# Designing a minibinder against a DUF1971 protein

The target, a DUF1971 domain-containing protein from Sphingopyxis: MLIADRGPPLPTGAAAYRQIGPFAAAEIPAGLLREHRLKPGAWGLLHVVTGAIRFRWDDASGGARRIAAGDTMLIPPGVPHHLEPEGPVTITIEFRALTASA

The starting binder, 83 residues long: MTRKERILELFRKMSPKAEIEEYDWALVASRGRYDLMYDDPKPDDPLTRFYLSDKKKGTQKVYEPDNMEEAEAFLKKVKRKLQ

Structure prediction before any mutation:
């Protein structure tokens, strides 16, 4: 299920330009476990393949949710967030943009 | 010079034809079927990880150097994949 807690929404025509992972819980890049944000014009699609992970928004509105296998979190440009592993999980992350160079 | 800046210099030296993308949490060097990602920790963290992805096979290998010398040796070992 696509989860869209923050906007703007993924633009029609945005194309995948990079995919990272799969990452097991212990393999998740440390930078993703700390507050970070995507570049202007880039959206992320965080796919949970197996298990579950906690996703936390670090903007003023805040909030967190547990996302599980089959879920996809939409991550808009510039919105601070981070991941909190709480047990076994496998994730992949796809990046999309309207003017992807490849 | 930060650790990330040193890794960026090594990427450019070892794999000059790779396209390099910088994130606030990582560096990614891409060429052909391979991506090589450096996971950039906070300044007071130990050296962290490189992720060598084979996009044709859909596989990933993780390497965790103990120091900058081992990081350079690893990058020399894999530079052919990004040429």
């Amino acid at each position: 299920m696509l989860i869209a807690d923050r906007g703007p929404p993924l633009p029609t025509g945005a194309a995948a330009y990079r995919q990272i992972g799969p990452f097991a819980a212990a393999e998740i890049p440390a930078g993703l476990l700390r507050e970070h944000r995507l570049k202007p014009g880039a959206w992320g699609l965080l796919h949970v393949v197996t298990g579950a992970i906690r996703f936390r928004w670090d903007d003023a509105s805040g909030g967190a949710r547990r996302i599980a296998a089959g879920d996809t979190m939409l991550i808009p440009p510039g919105v601070p967030h981070h991941l909190e592993p709480e047990g076994p999980v496998t994730i992949t992350i796809e990046f999309r943009a309207l003017t992807a160079s490849a | 010079m930060t650790r990330k800046e040193r890794i960026l210099e090594l990427f450019r030296k070892m794999s000059p034809k790779a396209e390099i993308e910088e994130y606030d949490w990582a560096l990614v060097a891409s060429r052909g079927r391979y991506d090589l990602m450096y996971d950039d920790p906070k300044p007071d963290d130990p050296l962290t990880r490189f992720y060598l992805s084979d996009k044709k096979k859909g596989t990933q290998k993780v390497y965790e150097p103990d120091n900058m010398e081992e990081a350079e040796a690893f990058l020399k070992k894999v530079k052919r994949k990004l040429q």

The target site has a nonpolar patch made of I20, F23, P29, L32 and F95, along with the positively charged R18, R34 and K39. The target stretch from A26 to G31 offers backbone groups for hydrogen bonding. The binder meets this surface with five strands and their loops.

All structures and binding outcomes here are computed predictions, with no measured affinities behind them. Each step mutates the parent, meaning the best binder so far.

## Step 1: E19T and E21W

In the binder's first strand, E19 grazes target S101, while E21 forms salt bridges with target R18 and K39. What happens when they become threonine and tryptophan?

Prediction: The pair is expected to be very damaging, and the parent stays. No reliable bound arrangement emerges. Losing an acid between two positive side chains is a plausible cause.

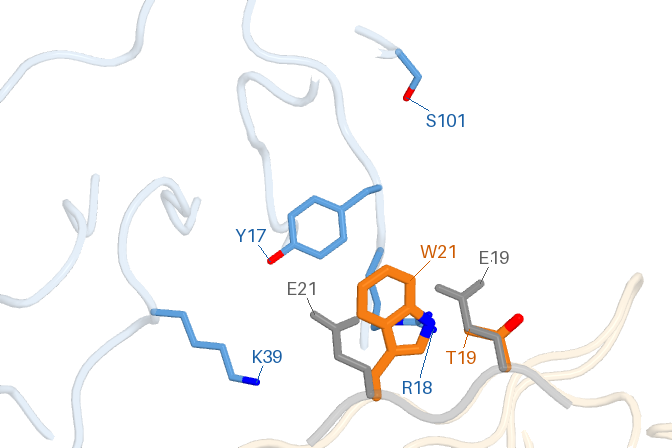
Binder mutations E21W and E19T near target Y17, R18, K39 and S101, with old side chains in gray, new ones in orange and target residues in blue. The close-ups each come from a single predicted structure, whose polar contacts are dashed; a bond that most other predictions lack is treated as absent in the text.

## Step 2: D45Q and R49M

Binder loop residue D45 has no stable target contact. R49, in the fourth strand, hydrogen-bonds to the backbone of target A26 and I28 and rests against E27. How do glutamine and methionine fare here?

Prediction: The variant is modelled to bind much more weakly and is dropped. Its position on the target is uncertain. Methionine cannot donate arginine's side-chain hydrogen bonds, making R49M the likelier cause.

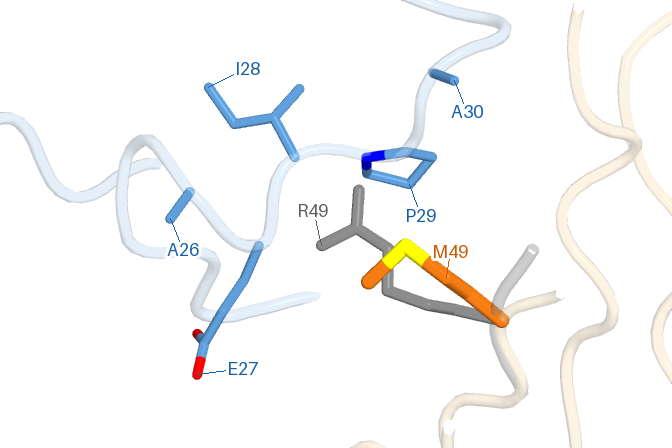
Binder mutation R49M beside target A26, E27 and I28.

## Step 3: E21R and V28M

Binder E21 pairs with target R18 and K39, and V28 in the second strand leans on that same arginine. What follows from reversing the charge and lengthening the nonpolar side chain?

Prediction: A strongly deleterious effect is computed, so neither mutation is kept. The complex cannot be modelled confidently. The new arginine probably repels the target's positive residues, and methionine may add crowding.

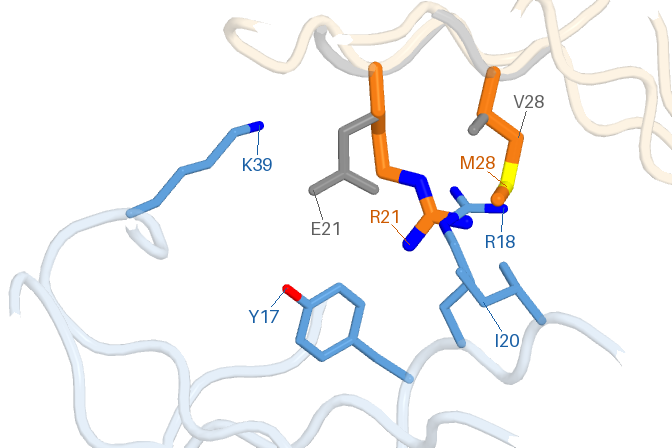
Binder mutations E21R and V28M with target R18, I20 and K39.

## Step 4: E21L and E22D

Next to binder E21 and its salt bridges, E22 makes a backbone hydrogen bond to target K39. How does the first strand respond to leucine and a shorter acid?

Prediction: Far weaker binding is expected, and the parent stands. No dependable placement is found. Since E22D preserves both charge and backbone, suspicion falls mainly on E21L.

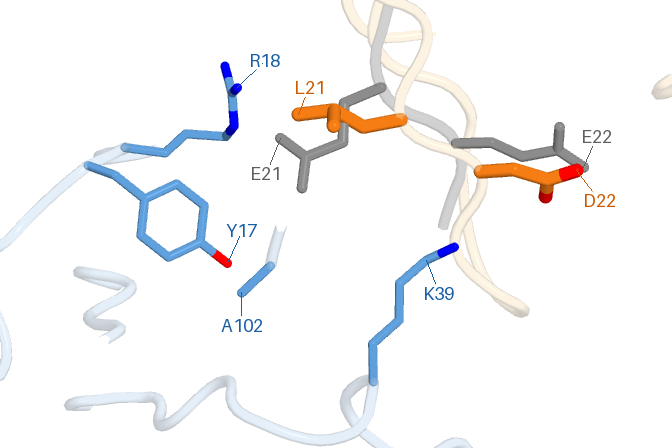
Binder mutations E21L and E22D near target Y17, R18 and K39.

## Step 5: W25F, D45E and Y63F

Binder loop residue W25 lies against target I20, P29, G31, L32 and H36. Neither D45 nor Y63, in the binder's fifth strand, has a lasting contact. What do a smaller ring, a longer acid and a lost hydroxyl do together?

Prediction: The combination is predicted to be advantageous and becomes the parent. Binder F25 gives up target P29 but reaches F95, keeping the other contacts, while E45 forms a salt bridge with target R34. Binder F63 stays out of the interface. A better ring fit, the new charge pair or both could explain the gain.

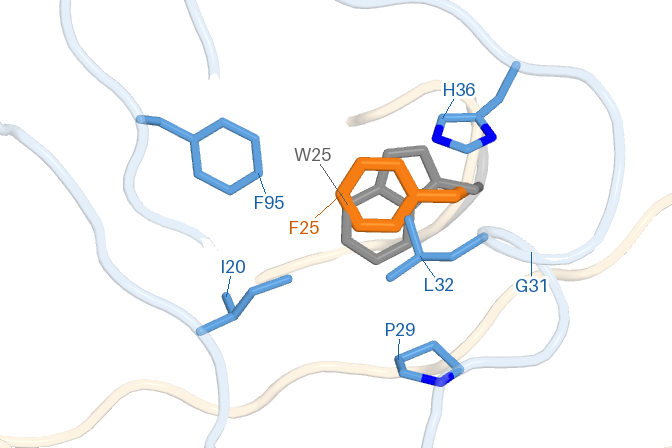
Binder mutation W25F among target I20, P29, G31, L32, H36 and F95.

## Step 6: S53T and V62I

Binder S53, in the fourth strand, makes no consistent contact, and V62, in the fifth, only brushes target E27. Does an extra carbon on each matter?

Prediction: This design is expected to bind more tightly, and both mutations carry forward. Binder I62 now rests against target E27, while T53 remains uninvolved. Isoleucine may fill a small gap, though its effect is not isolated.

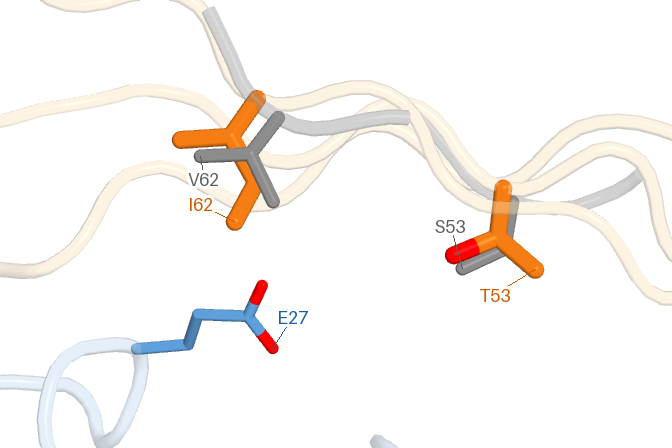
Binder mutations V62I and S53T with target E27.

## Step 7: Y23Q, D24T and K42E

Binder Y23, in the first strand, lies against target R18 and hydrogen-bonds to it. In the loops, binder D24 touches target H36 and bonds to the R37 backbone, while binder K42 touches target R34. What comes of replacing all three?

Prediction: The set is computed to be highly damaging and is discarded. No trustworthy complex results. Losing the tyrosine ring or the aspartate could be responsible, but the three effects cannot be separated.

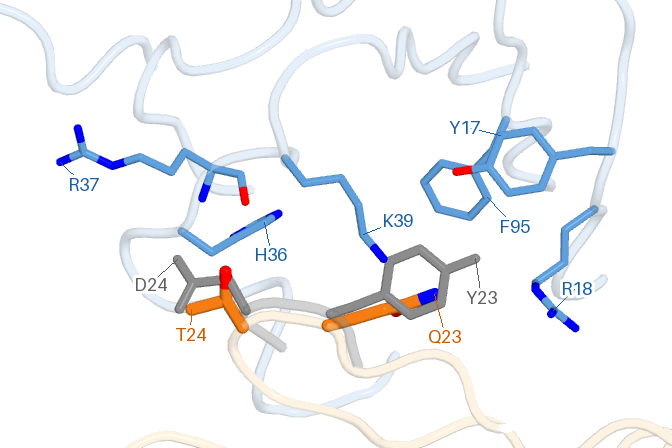
Binder mutations Y23Q and D24T near target R18, H36 and R37.

## Step 8: E21H and D35L

Binder E21 and third-strand D35 both form salt bridges with target R18, and E21 also pairs with target K39. How do histidine and leucine compare?

Prediction: Modelled binding is much weaker, leaving the parent in place. The binder finds no convincing position, probably because target R18 loses both acidic partners.

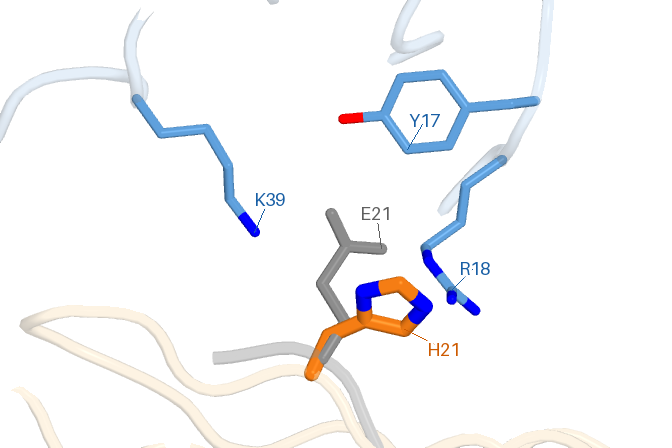
Binder mutation E21H beside target Y17, R18 and K39.

## Step 9: D24S and D40G

Binder D24 contacts target H36 and the R37 backbone, while D40, in another binder loop, skims target G31. What if both become smaller and uncharged?

Prediction: The change is expected to be deleterious and is not kept. Binder S24 retains the hydrogen bond but leaves target H36, and G40 has no stable contact. Binder F25 also loses target H36, and binder K42 loses target R34. One or both aspartates may help seat these loops.

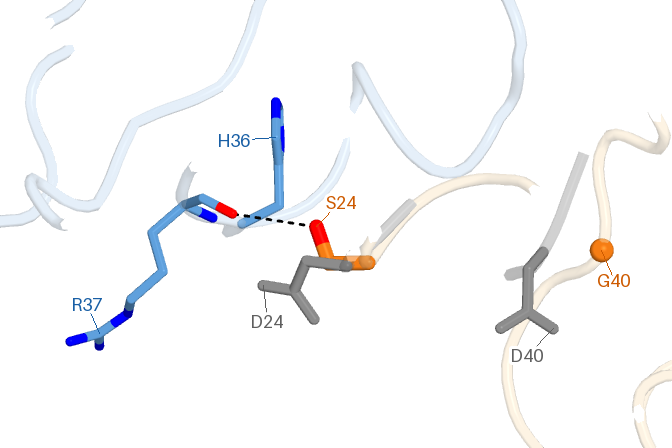
Binder mutations D24S and D40G with target H36 and R37.

## Step 10: P16S and A29L

Neither binder P16, in a loop, nor A29, in the second strand, is in regular contact with the target. What is the effect of serine and leucine there?

Prediction: The pair is predicted to be strongly beneficial and gives the next parent. Neither new residue engages the target. Elsewhere, binder D24 gains a salt bridge with target R34, and binder M37 and D40 settle against target P29 and G31, respectively. A subtle adjustment of the fold could be responsible, but direct contacts do not explain the gain.

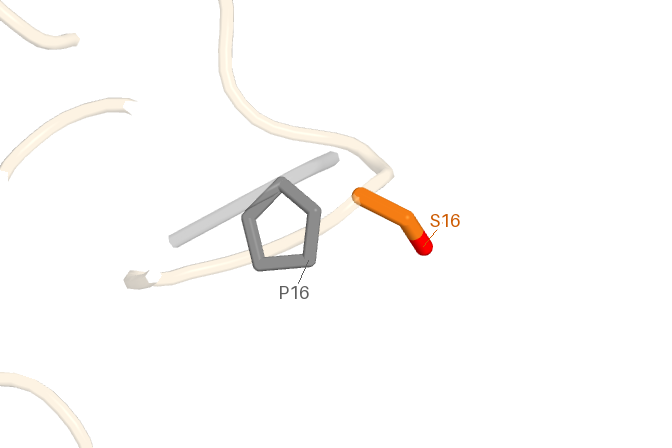
Binder mutation P16S, with no target residue near enough to draw.

## Step 11: F25I and M37L

Binder F25 sits among target I20, G31, L32, H36 and F95. M37, in the binder's third strand, covers target F23 and P29. How do branched aliphatic side chains suit these spots?

Prediction: Much weaker binding is computed, and the parent is retained. No clear binding mode appears. Both replacements are nonpolar, which suggests that shape and reach matter at one or both positions.

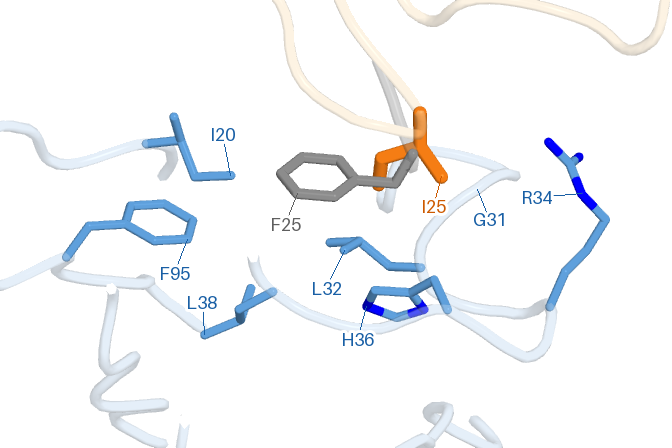
Binder mutation F25I among target I20, L32, H36 and F95.

## Step 12: Y23D and Y51F

Binder Y23 engages target R18. Y51, in the binder's fourth strand, lies across target F23, E27 and P29 and hydrogen-bonds to the E27 backbone. What happens when one tyrosine becomes an acid and the other loses its hydroxyl?

Prediction: The mutations are expected to be severely damaging and are set aside. Binder D23 makes salt bridges with target R18 and K39, but F51 loses target E27. Binder E22, D35 and D40 also lose their links to target K39, R18 and G31, respectively. New charge pairs apparently cannot make up for the disrupted network.

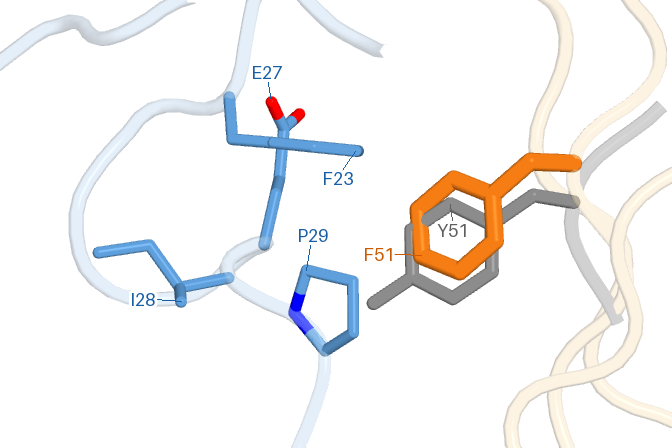
Binder mutation Y51F beside target F23, E27 and P29.

## Step 13: F25Y and D40F

Binder F25 reaches target F95 in the nonpolar patch. Binder D40 now touches target A30 and G31 and forms a salt bridge with R34. What do an added hydroxyl and a new ring bring?

Prediction: A large loss of binding is modelled, so the parent continues. Binder Y25 no longer reaches target F95, and F40 merely grazes target G31. Binder D24 loses its bonds to target R34, and binder M37 leaves target P29. The hydroxyl may suit the patch poorly, while phenylalanine cannot replace an acid beside arginine.

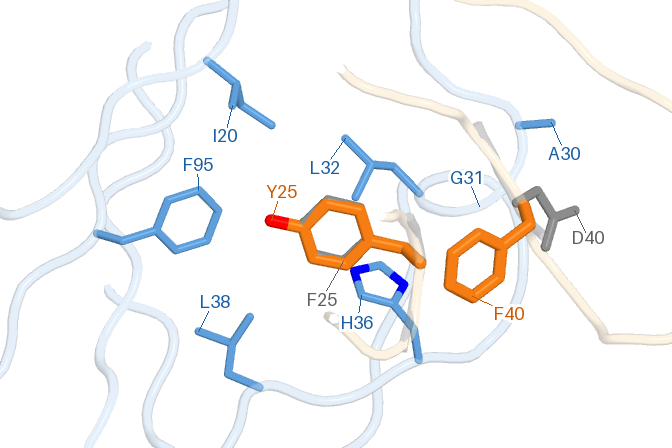
Binder mutations F25Y and D40F near target I20, A30, G31, H36 and F95.

## Step 14: F25D and Y51F

Binder F25 covers the patch around target I20 and L32, and Y51 bonds to the backbone of target E27. How does the design respond to aspartate at the first position and phenylalanine at the second?

Prediction: This variant is computed to bind far more weakly and goes no further. Its bound geometry is unresolved. Burying a charge is probably costly, and the missing hydroxyl may add to the loss.

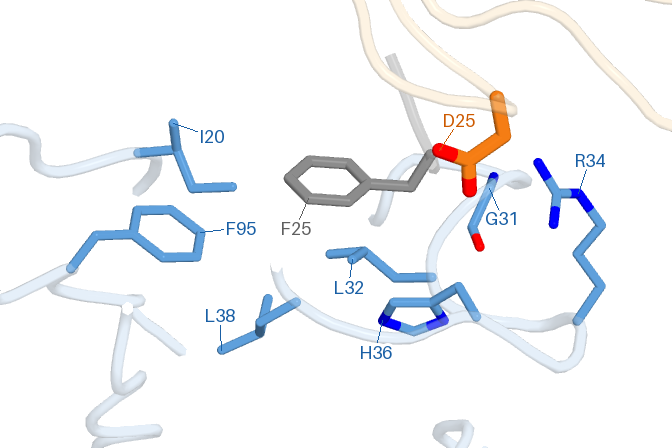
Binder mutation F25D among target I20, L32, H36 and F95.

## Step 15: S30A, Y51E and Q60E

Binder S30, in the second strand, hydrogen-bonds to target R18, and Y51 spans target F23, E27 and P29. Binder Q60, in the fifth strand, bonds to the backbone of target P22 and touches F23. What results from an alanine and two glutamates?

Prediction: Together they are predicted to be very deleterious, and none is adopted. No credible complex is obtained. Likely causes include lost ring packing, lost hydrogen bonds and added negative charge near target E27.

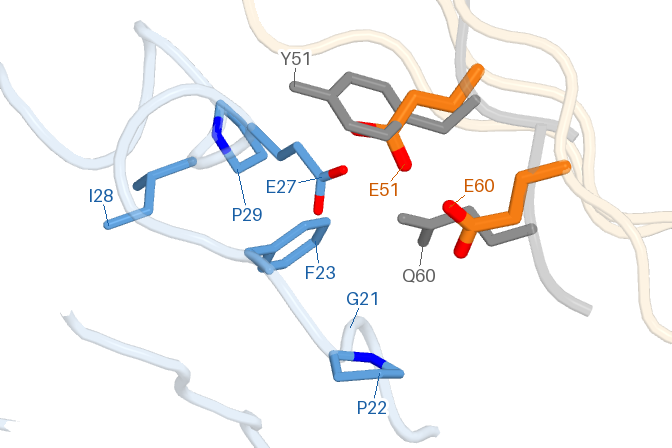
Binder mutations Y51E and Q60E with target P22, F23, E27 and P29.

## Step 16: E22K and F25L

Binder E22 bonds through its backbone to target K39, and F25 nestles against target I20, L32 and F95. Where do lysine and leucine leave the design?

Prediction: Expected binding falls steeply, and the parent is unchanged. The binder cannot be placed with confidence. Leucine may fill the patch less well than a flat ring, and lysine may repel target K39.

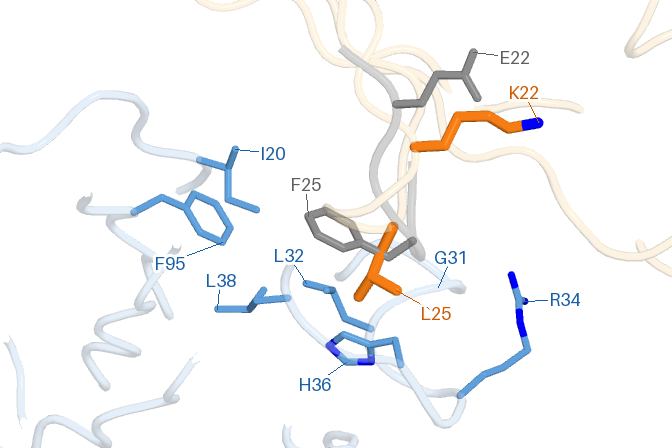
Binder mutations F25L and E22K with target I20, L32, H36 and F95.

## Step 17: Y23N and D39N

Binder Y23 holds target R18. D39, in the binder's third strand, touches target P29 and A30 and hydrogen-bonds to the backbone of A30 and G31. What does asparagine do at both positions?

Prediction: The pair is modelled as highly damaging and is dropped. Binder N23 only brushes target K39, and N39 keeps just target P29. Binder E22 and D24 lose their bonds to target K39 and R34. New contacts from binder E19, E21 and D40 to target A102, Y17 and R34 seem not to compensate. Asparagine lacks tyrosine's ring and may accept backbone hydrogen bonds less well than aspartate.

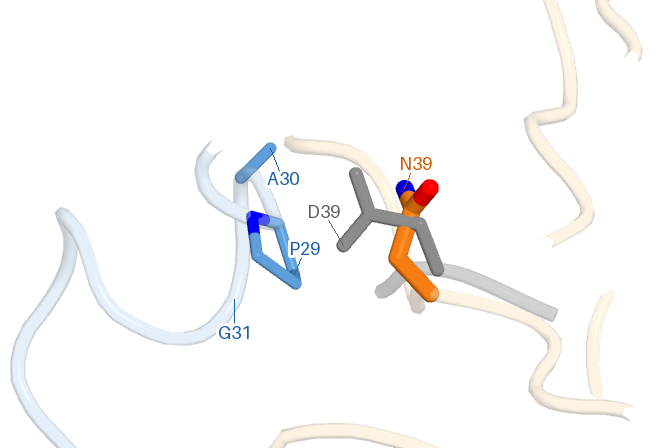
Binder mutation D39N beside target P29, A30 and G31.

## Step 18: M37R and R49L

Binder M37 rests on target F23 and P29, while R49 bonds to the backbone of target A26, E27 and I28. What if the nonpolar position becomes charged and the charged one nonpolar?

Prediction: The exchange is expected to be strongly deleterious and is not retained. No well-defined complex emerges. Arginine probably suits the nonpolar surface poorly, and leucine's side chain cannot hydrogen-bond to the target backbone.

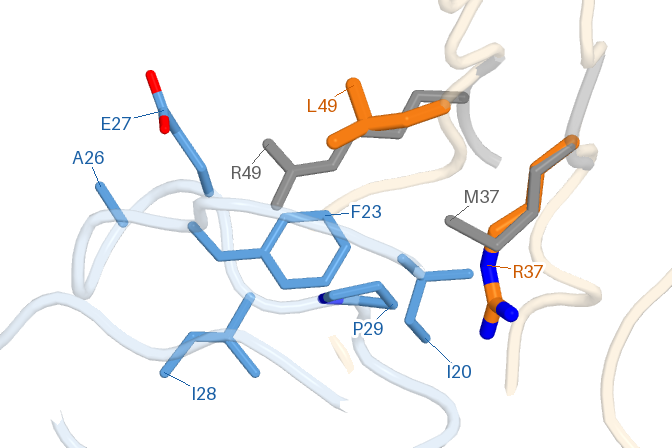
Binder mutations M37R and R49L near target F23, A26, E27, I28 and P29.

## What this target wants from a binder

The best design, reached in step 10: MTRKERILELFRKMSSKAEIEEYDFALVLSRGRYDLMYDDPKPDEPLTRFYLTDKKKGTQKIFEPDNMEEAEAFLKKVKRKLQ

It carries P16S, W25F, A29L, D45E, S53T, V62I and Y63F. Its interface is modelled with confidence, and it is predicted to bind much more tightly than the starting binder.

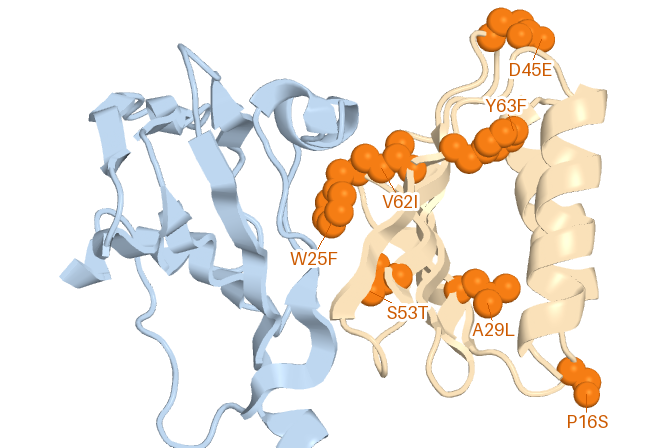
The whole final complex, with the target in pale blue, the binder in pale orange and side chains that differ from the start as orange spheres.

The predictions favor a well-fitted nonpolar center: phenylalanine at binder position 25 against target I20, L32 and F95, and methionine at 37 and tyrosine at 51 over target F23 and P29. Nearby, binder I62 adds packing against target E27.

Around that center, they favor acids facing the target's arginines. Binder E21 and D35 pair with target R18, supported by binder Y23, V28 and S30, while binder D24 and D40 pair with target R34. The salt bridge from binder E45 is absent from the final model. Binder D39, R49, Y51 and Q60 supply hydrogen bonds to the target backbone, and the backbone of binder E22 bonds to target K39.

The predictions disfavor variants that remove those arginine-facing acids, replace Y23, strip the hydrogen-bonding groups from positions 49 or 51, neutralize D39, or put an aliphatic, hydroxyl-bearing or charged side chain at 25. Because every step combines mutations, these individual preferences remain inferences. The predicted gains come from conservative changes at the interface and mutations outside it, with the main polar contacts preserved.